The starting design was a 78-residue minibinder whose three helices lay against a largely helical surface of an HTH hxlR-type domain-containing protein.

Target sequence: MTDDVFLADCRARLGFDLLSNTWNAVVLWALRDGPRRPVELTERIGGISSKVLTETLRRLQFNGLVARQVRADAPSRVEYQLTDLGRTLLAPIGAVGVWAFENGDDVMAAQEASCTPGTPASESPPTR

Starting design: DEPLSEEERRALARVASMLYERGRPNPFLEGGVMLLAFYDAFKEQGDEEDAAYFRRQLQRLRPRLKRVVAREARRLAQ

Predicted starting complex, target first:
Amino acid sequence: MTDDVFLADCRARLGFDLLSNTWNAVVLWALRDGPRRPVELTERIGGISSKVLTETLRRLQFNGLVARQVRADAPSRVEYQLTDLGRTLLAPIGAVGVWAFENGDDVMAAQEASCTPGTPASESPPTR
Amino acid sequence: DEPLSEEERRALARVASMLYERGRPNPFLEGGVMLLAFYDAFKEQGDEEDAAYFRRQLQRLRPRLKRVVAREARRLAQ
């Protein structure tokens, strides 16, 4: 049994994990330009709950998307960086962002209709 | 120019992440956080065209973001 088969399964699953969790996307993009310490990520994402950041980093590491580096002489000084696998997700994440921009108002209108029944989820055909 | 003030950015991310923490994510607020992440990334790279695109979207959404943040912050305080 080789790691190739398991990696293919992990990549398919990572796509679904990304689509279901916005904080994965936010943290992956914050790591786009290189390794960052958790305090740097908190500053960059400004206001993110420590718990959400920590759990997101742990989840991304578990899924092989980021790597955690611990300095031997300063264990409280850790950095996170994208793995090669994690980097392959930046383009799909960007595409989802563009889709959300193009369709975000329609999505929000549908959400309001779900909270206030009687308004159709889509009142006009989708257009670009 | 920055699409949101530092206070607005911090409130948005805090409220969005607190709602997520409590199992009640708000997709509109999370979308705002995501758009900020894209803006910050493109601005840092010097990609002015893409950064300007996301700045305009955030500016357009800013009044709604502020209203929803204030509403959800009140609910979290209750």

Binder helix 1 rested on the target's W23 and the stretch from G47 to V52. Helix 2 ran past target T22, V26 and W29, and helix 3 reached target F101. All structures and binding effects described here were computed, not measured, and may be mistaken. Each candidate carried one change to the parent sequence, the best design at that point.

## Candidate 1: A13I

With A to I at position 13, predicted binding improved over the parent sequence. On helix 1, alanine had touched only target G47, whereas isoleucine also reached W23, G46 and I48, probably filling space between the tryptophan and that loop. The change was kept.

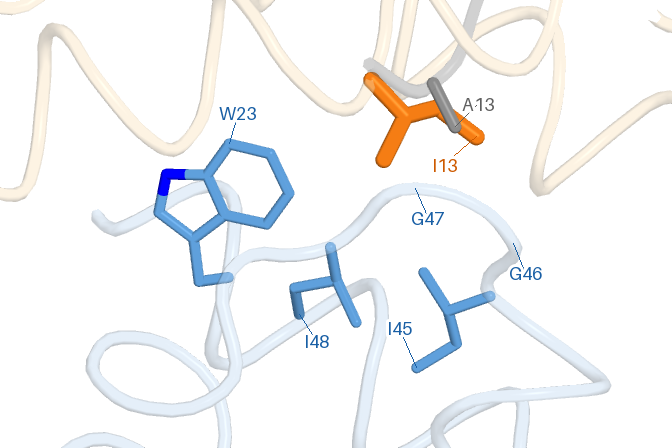
A to I at position 13, with the old side chain gray, the new one orange, and target W23 and I45 to I48 blue. These views use one predicted model apiece and draw its polar contacts as dashes; only those that persist from model to model count as bonds in the text.

## Candidate 2: A41I

Against the parent sequence, A to I at position 41 was predicted to make a better binder. This helix 2 position met target W29 as before, though the larger side chain plausibly covered more of the ring, and binder F42 gained contact with target G97 and V98. The change was carried forward.

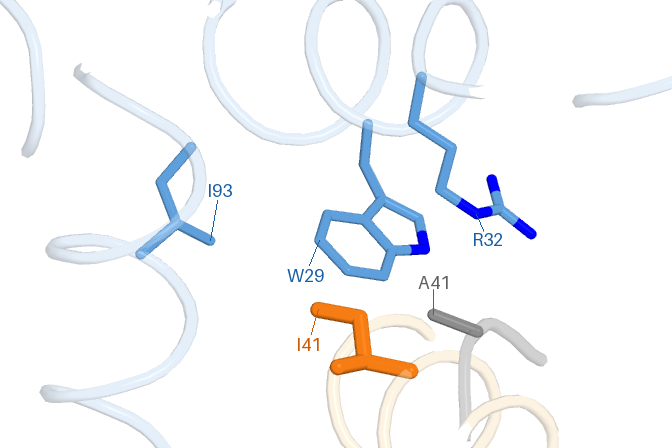
A to I at position 41, beside target W29, R32 and I93.

## Candidate 3: E21R

Computed binding for E to R at position 21 was far weaker. The helix 1 glutamate had hydrogen-bonded to target S49 and lain against K51; with arginine, the binder could not be placed reliably. A positive charge beside that lysine may have been unfavorable. Glutamate stayed.

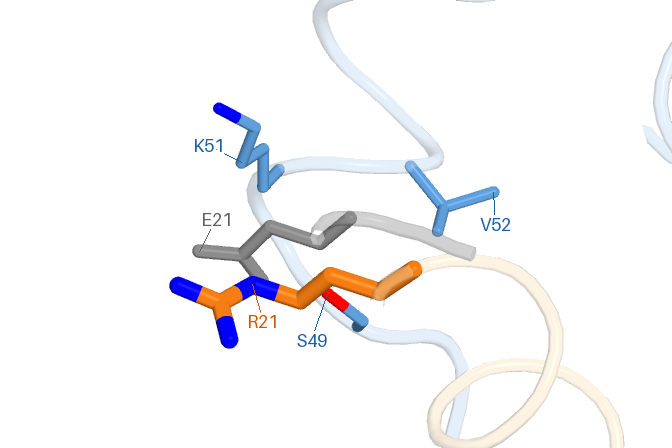
E to R at position 21, near target S49, K51 and V52.

## Candidate 4: F54N

The variant with F to N at position 54 underperformed the parent sequence in predicted binding. From helix 3, phenylalanine had covered target G97, A100 and F101, while the small, polar asparagine found no lasting partner. Lost nonpolar packing was the likely cost, and phenylalanine was retained.

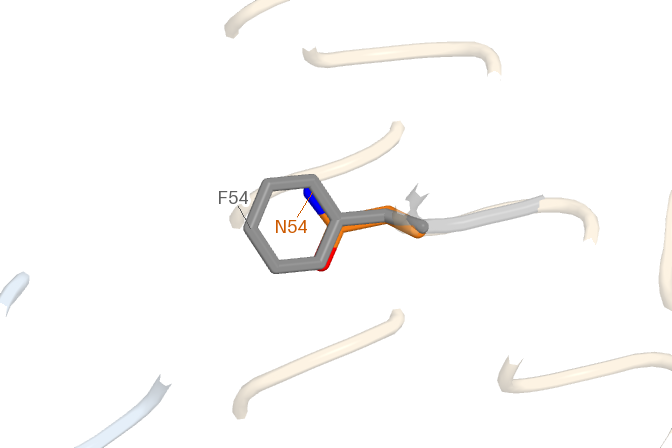
F to N at position 54, with the old binder laid onto the new pose.

## Candidate 5: Y20W

The modelled interaction suffered greatly from Y to W at position 20. Tryptophan still lay against target W23 and V52, but tyrosine's hydrogen bond to target N21 disappeared, as did that between binder E30 and target W23. An aromatic ring alone was apparently insufficient at this helix 1 site, and the change was dropped.

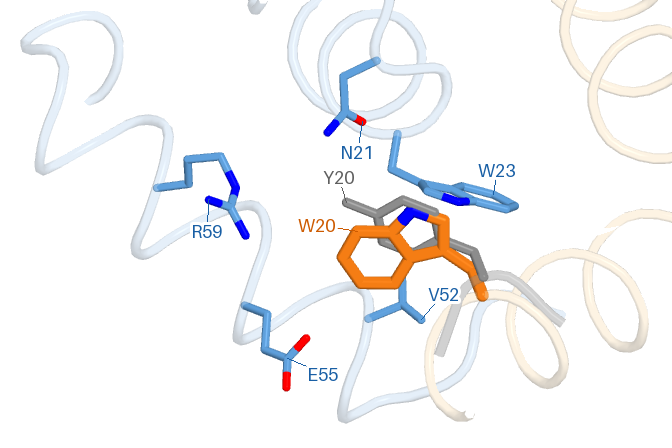
Y to W at position 20, among target N21, W23, V52, E55 and R59.

## Candidate 6: S17I

With S to I at position 17, predicted binding deteriorated sharply. The helix 1 serine had nestled among target W23, I48 and V52, hydrogen-bonding to the backbone of S49. Isoleucine, bulkier and lacking a hydroxyl, probably did not fit, although no dependable model of the complex emerged. Serine stayed.

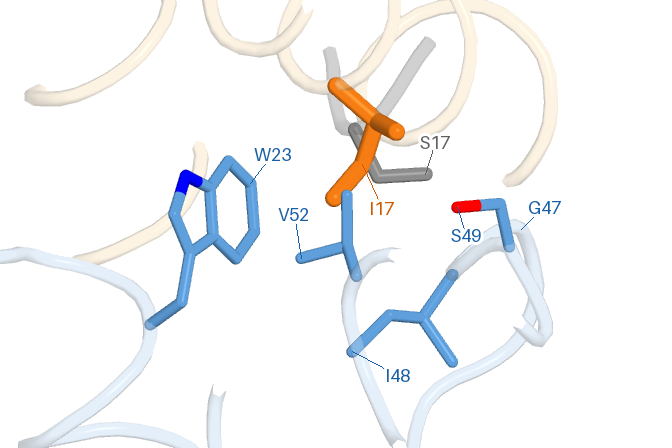
S to I at position 17, among target W23, I48, S49 and V52.

## Candidate 7: Y20L

Against the parent sequence, Y to L at position 20 was predicted to make a much poorer binder. Leucine preserved contact with target W23 and V52, but the binder shifted. Like tryptophan, it made no hydrogen bond to target N21, suggesting that tyrosine's hydroxyl mattered. Tyrosine was retained.

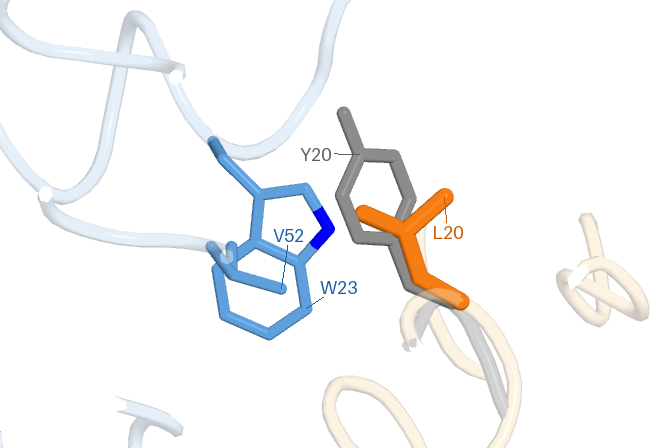
Y to L at position 20, near target W23 and V52, with the old binder laid onto the new pose.

## Candidate 8: S17Y

For S to Y at position 17, the calculation gave far weaker binding. Serine's snug fit and its bond to the target S49 backbone gave way to an uncertain placement. Together with the isoleucine result, this implied a site too cramped for a large side chain, even one bearing a hydroxyl. The change was discarded.

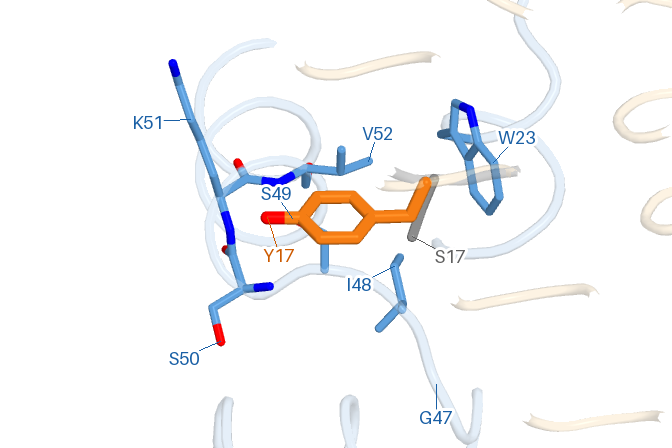
S to Y at position 17, near target W23 and G47 to V52, with the variant laid onto the earlier design's pose.

## Candidate 9: E44R

The variant with E to R at position 44 fell short of the parent sequence in predicted binding. On helix 2, glutamate had formed a salt bridge with target R32 while lying near D33. Arginine paired with D33 instead but approached the target's R32 and R44, whose repulsion presumably outweighed the new bridge. Glutamate stayed.

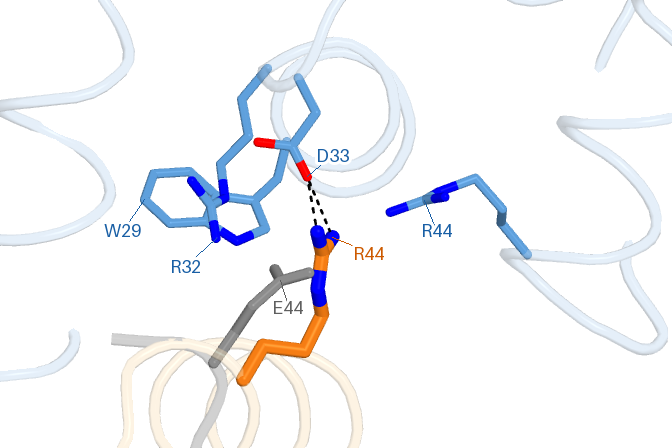
E to R at binder position 44, beside target W29, R32, D33 and R44.

## Candidate 10: V33N

The computed interaction suffered severely from V to N at position 33. The helix 2 valine had pressed against target T22 and W23, and the variant had no trustworthy bound arrangement. Burying a polar amide there would probably cost hydration with little in return. Valine was retained.

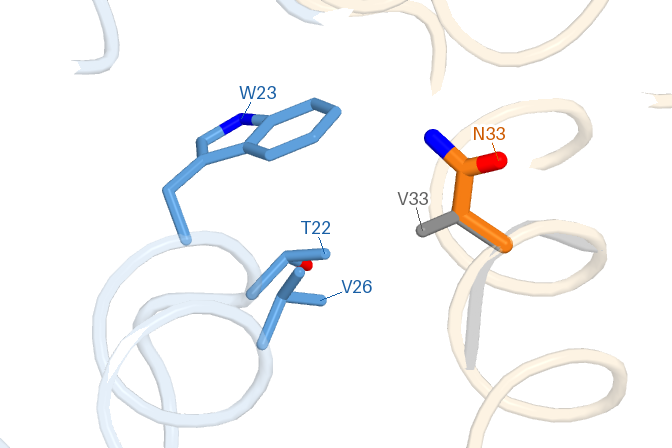
V to N at position 33, near target T22, W23 and V26, with the variant laid onto the earlier design's pose.

## Candidate 11: E21W

With E to W at position 21, predicted binding declined. Tryptophan spread over target K51, V52 and E55 but gave up the hydrogen bond to S49. Broader contact seemed not to replace that bond and a negative charge near the lysine, though the penalty was milder than with arginine. The change was dropped.

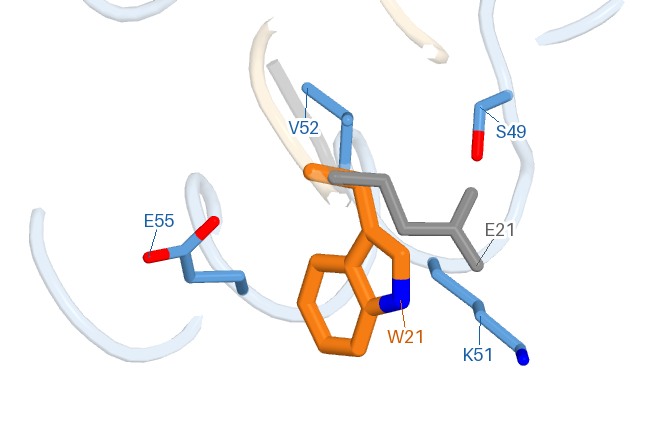
E to W at position 21, beside target S49, K51, V52 and E55.

## Candidate 12: M34T

Against the parent sequence, M to T at position 34 was predicted to leave a far poorer binder. Methionine had extended from helix 2 to target T22 and A25, whereas threonine only grazed T22. It was probably too short to fill the space, and methionine stayed.

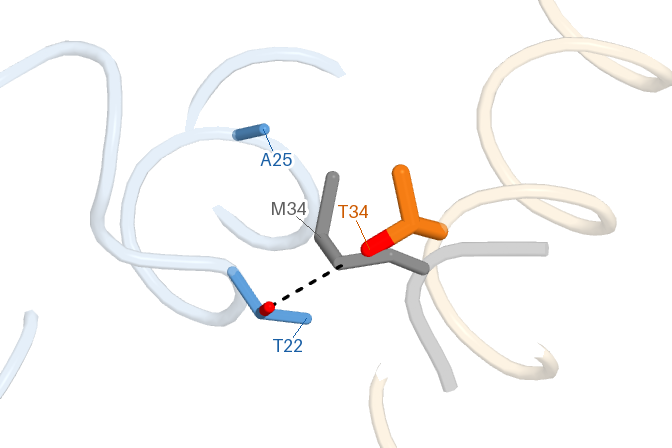
M to T at position 34, beside target T22 and A25.

## Candidate 13: A37L

Computed binding for A to L at position 37 was far tighter. In the parent sequence this helix 2 alanine had no persistent target contact; leucine reached target A25, V26 and W29, and binder E44 settled against target W29 and R32. Leucine appeared to fill a nonpolar gap between the helices, and the change was kept.

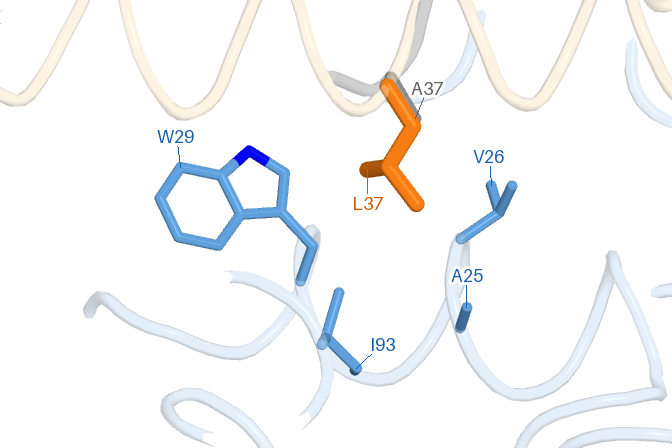
A to L at position 37, among target A25, V26, W29 and I93.

## Candidate 14: I41L

The variant with I to L at position 41 roughly paralleled the parent sequence in predicted binding. Leucine maintained contact with target W29 and added G94, while binder L37 lost touch with target V26. The two isomers seemed to serve similarly, and isoleucine stayed.

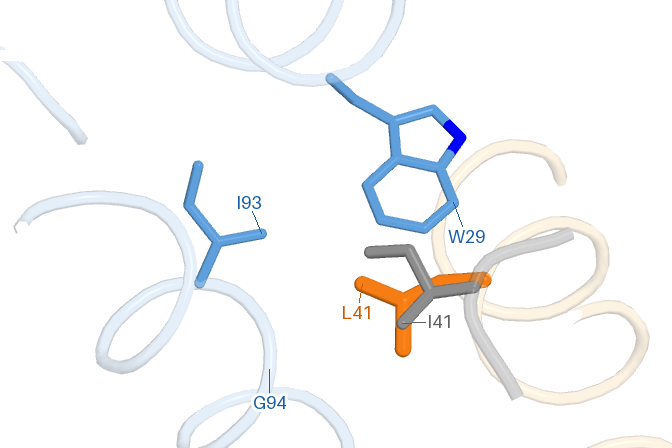
I to L at position 41, beside target W29, I93 and G94.

## Candidate 15: E30Y

The modelled interaction suffered heavily from E to Y at position 30. The helix 2 glutamate had hydrogen-bonded to target T22 and W23; tyrosine merely leaned on them. Those residues begin a helix, where a carboxylate is often a good acceptor, which may explain the loss. Glutamate was retained.

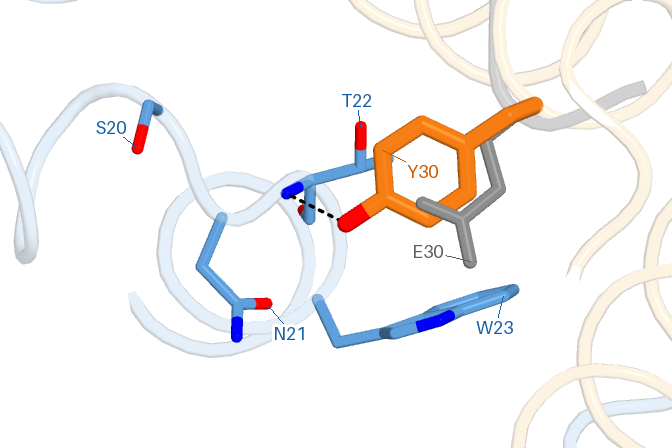
E to Y at position 30, near target S20, N21, T22 and W23.

## Candidate 16: R10Q

With R to Q at position 10, predicted binding held about steady. Both side chains reached from helix 1 to G46 in the target's loop, so the positive charge appeared dispensable. The change was not adopted.

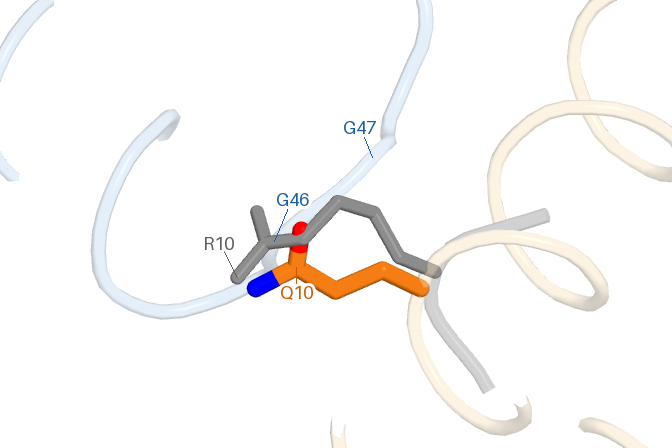
R to Q at position 10, beside target G46 and G47.

## Candidate 17: D50K

Against the parent sequence, D to K at position 50 was predicted to make a better binder. On helix 3, aspartate had touched target F101; lysine also reached V98, and binder Y53 gained a hydrogen bond to target D105. Lysine's long hydrocarbon stem may have suited this nonpolar patch. The change was carried forward.

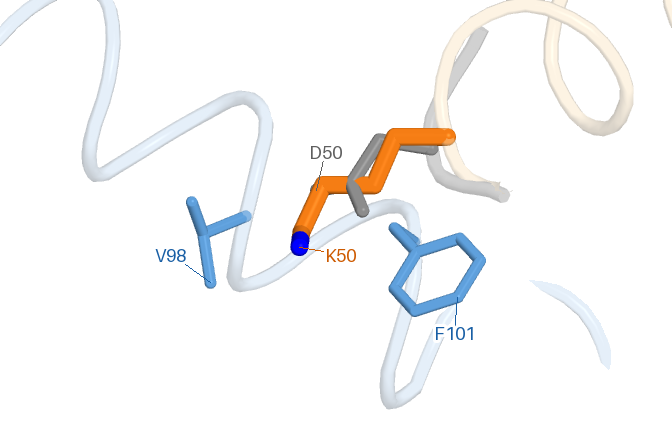
D to K at position 50, beside target V98 and F101.

## Candidate 18: E49T

For E to T at position 49, computed binding was essentially unaltered. Threonine rested against target F101 as glutamate had, suggesting that this helix 3 contact needed neither length nor charge. Glutamate stayed.

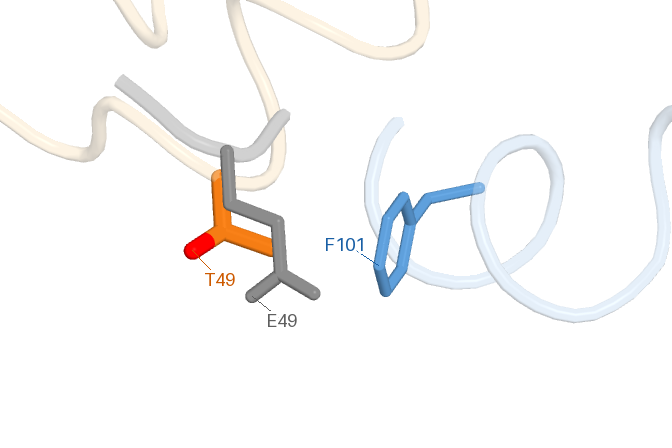
E to T at position 49, beside target F101.

## Candidate 19: I41V

The variant with I to V at position 41 approximately matched the parent sequence in predicted binding. Valine still met target W29, so a smaller branched side chain apparently sufficed. Isoleucine was retained.

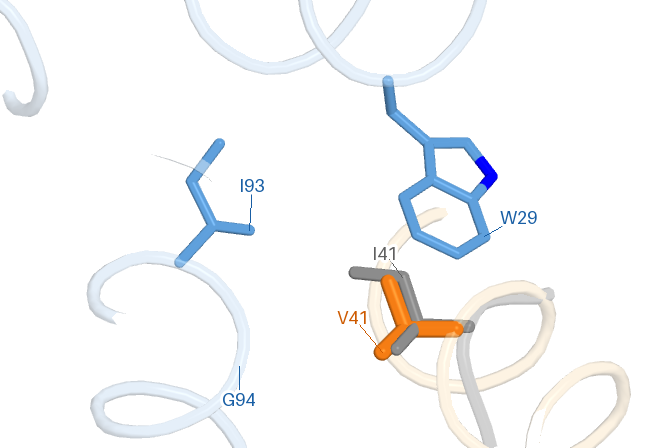
I to V at position 41, near target W29, I93 and G94.

## The final design and the target's preferences

The best design was candidate 17, which combined A to I at positions 13 and 41, A to L at position 37 and D to K at position 50. Its predicted binding was far better than that of the starting design, and its interface was modelled with confidence.

Final design: DEPLSEEERRALIRVASMLYERGRPNPFLEGGVMLLLFYDIFKEQGDEEKAAYFRRQLQRLRPRLKRVVAREARRLAQ

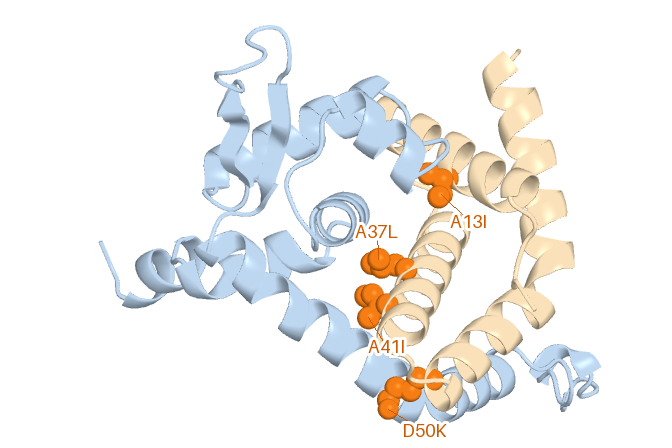
The whole final complex, with the target pale blue, the binder pale orange and the side chains that differ from the start as orange spheres.

The predictions favored a binder that filled the target's nonpolar surfaces: isoleucine at position 13 beside target W23, valine at 33 and methionine at 34 around target T22, and leucine at 37, the largest single gain, against target A25 and W29. Position 41 accepted isoleucine, leucine or valine. Near target F101, phenylalanine at 54 and lysine at 50 were preferred. Binder positions 10 and 49 each tolerated the one alternative tried.

The predictions also favored specific polar partners: a small serine at 17 for the target S49 backbone, tyrosine at 20 for target N21, and glutamates at 21 for target S49, at 30 for target T22 and W23, and at 44 for target R32. They argued against bulk at 17, short polar side chains at 33, 34 or 54, and arginine at 21 or 44. Added size helped predicted binding where there seemed to be room to fill, and hurt wherever it displaced one of these polar partners.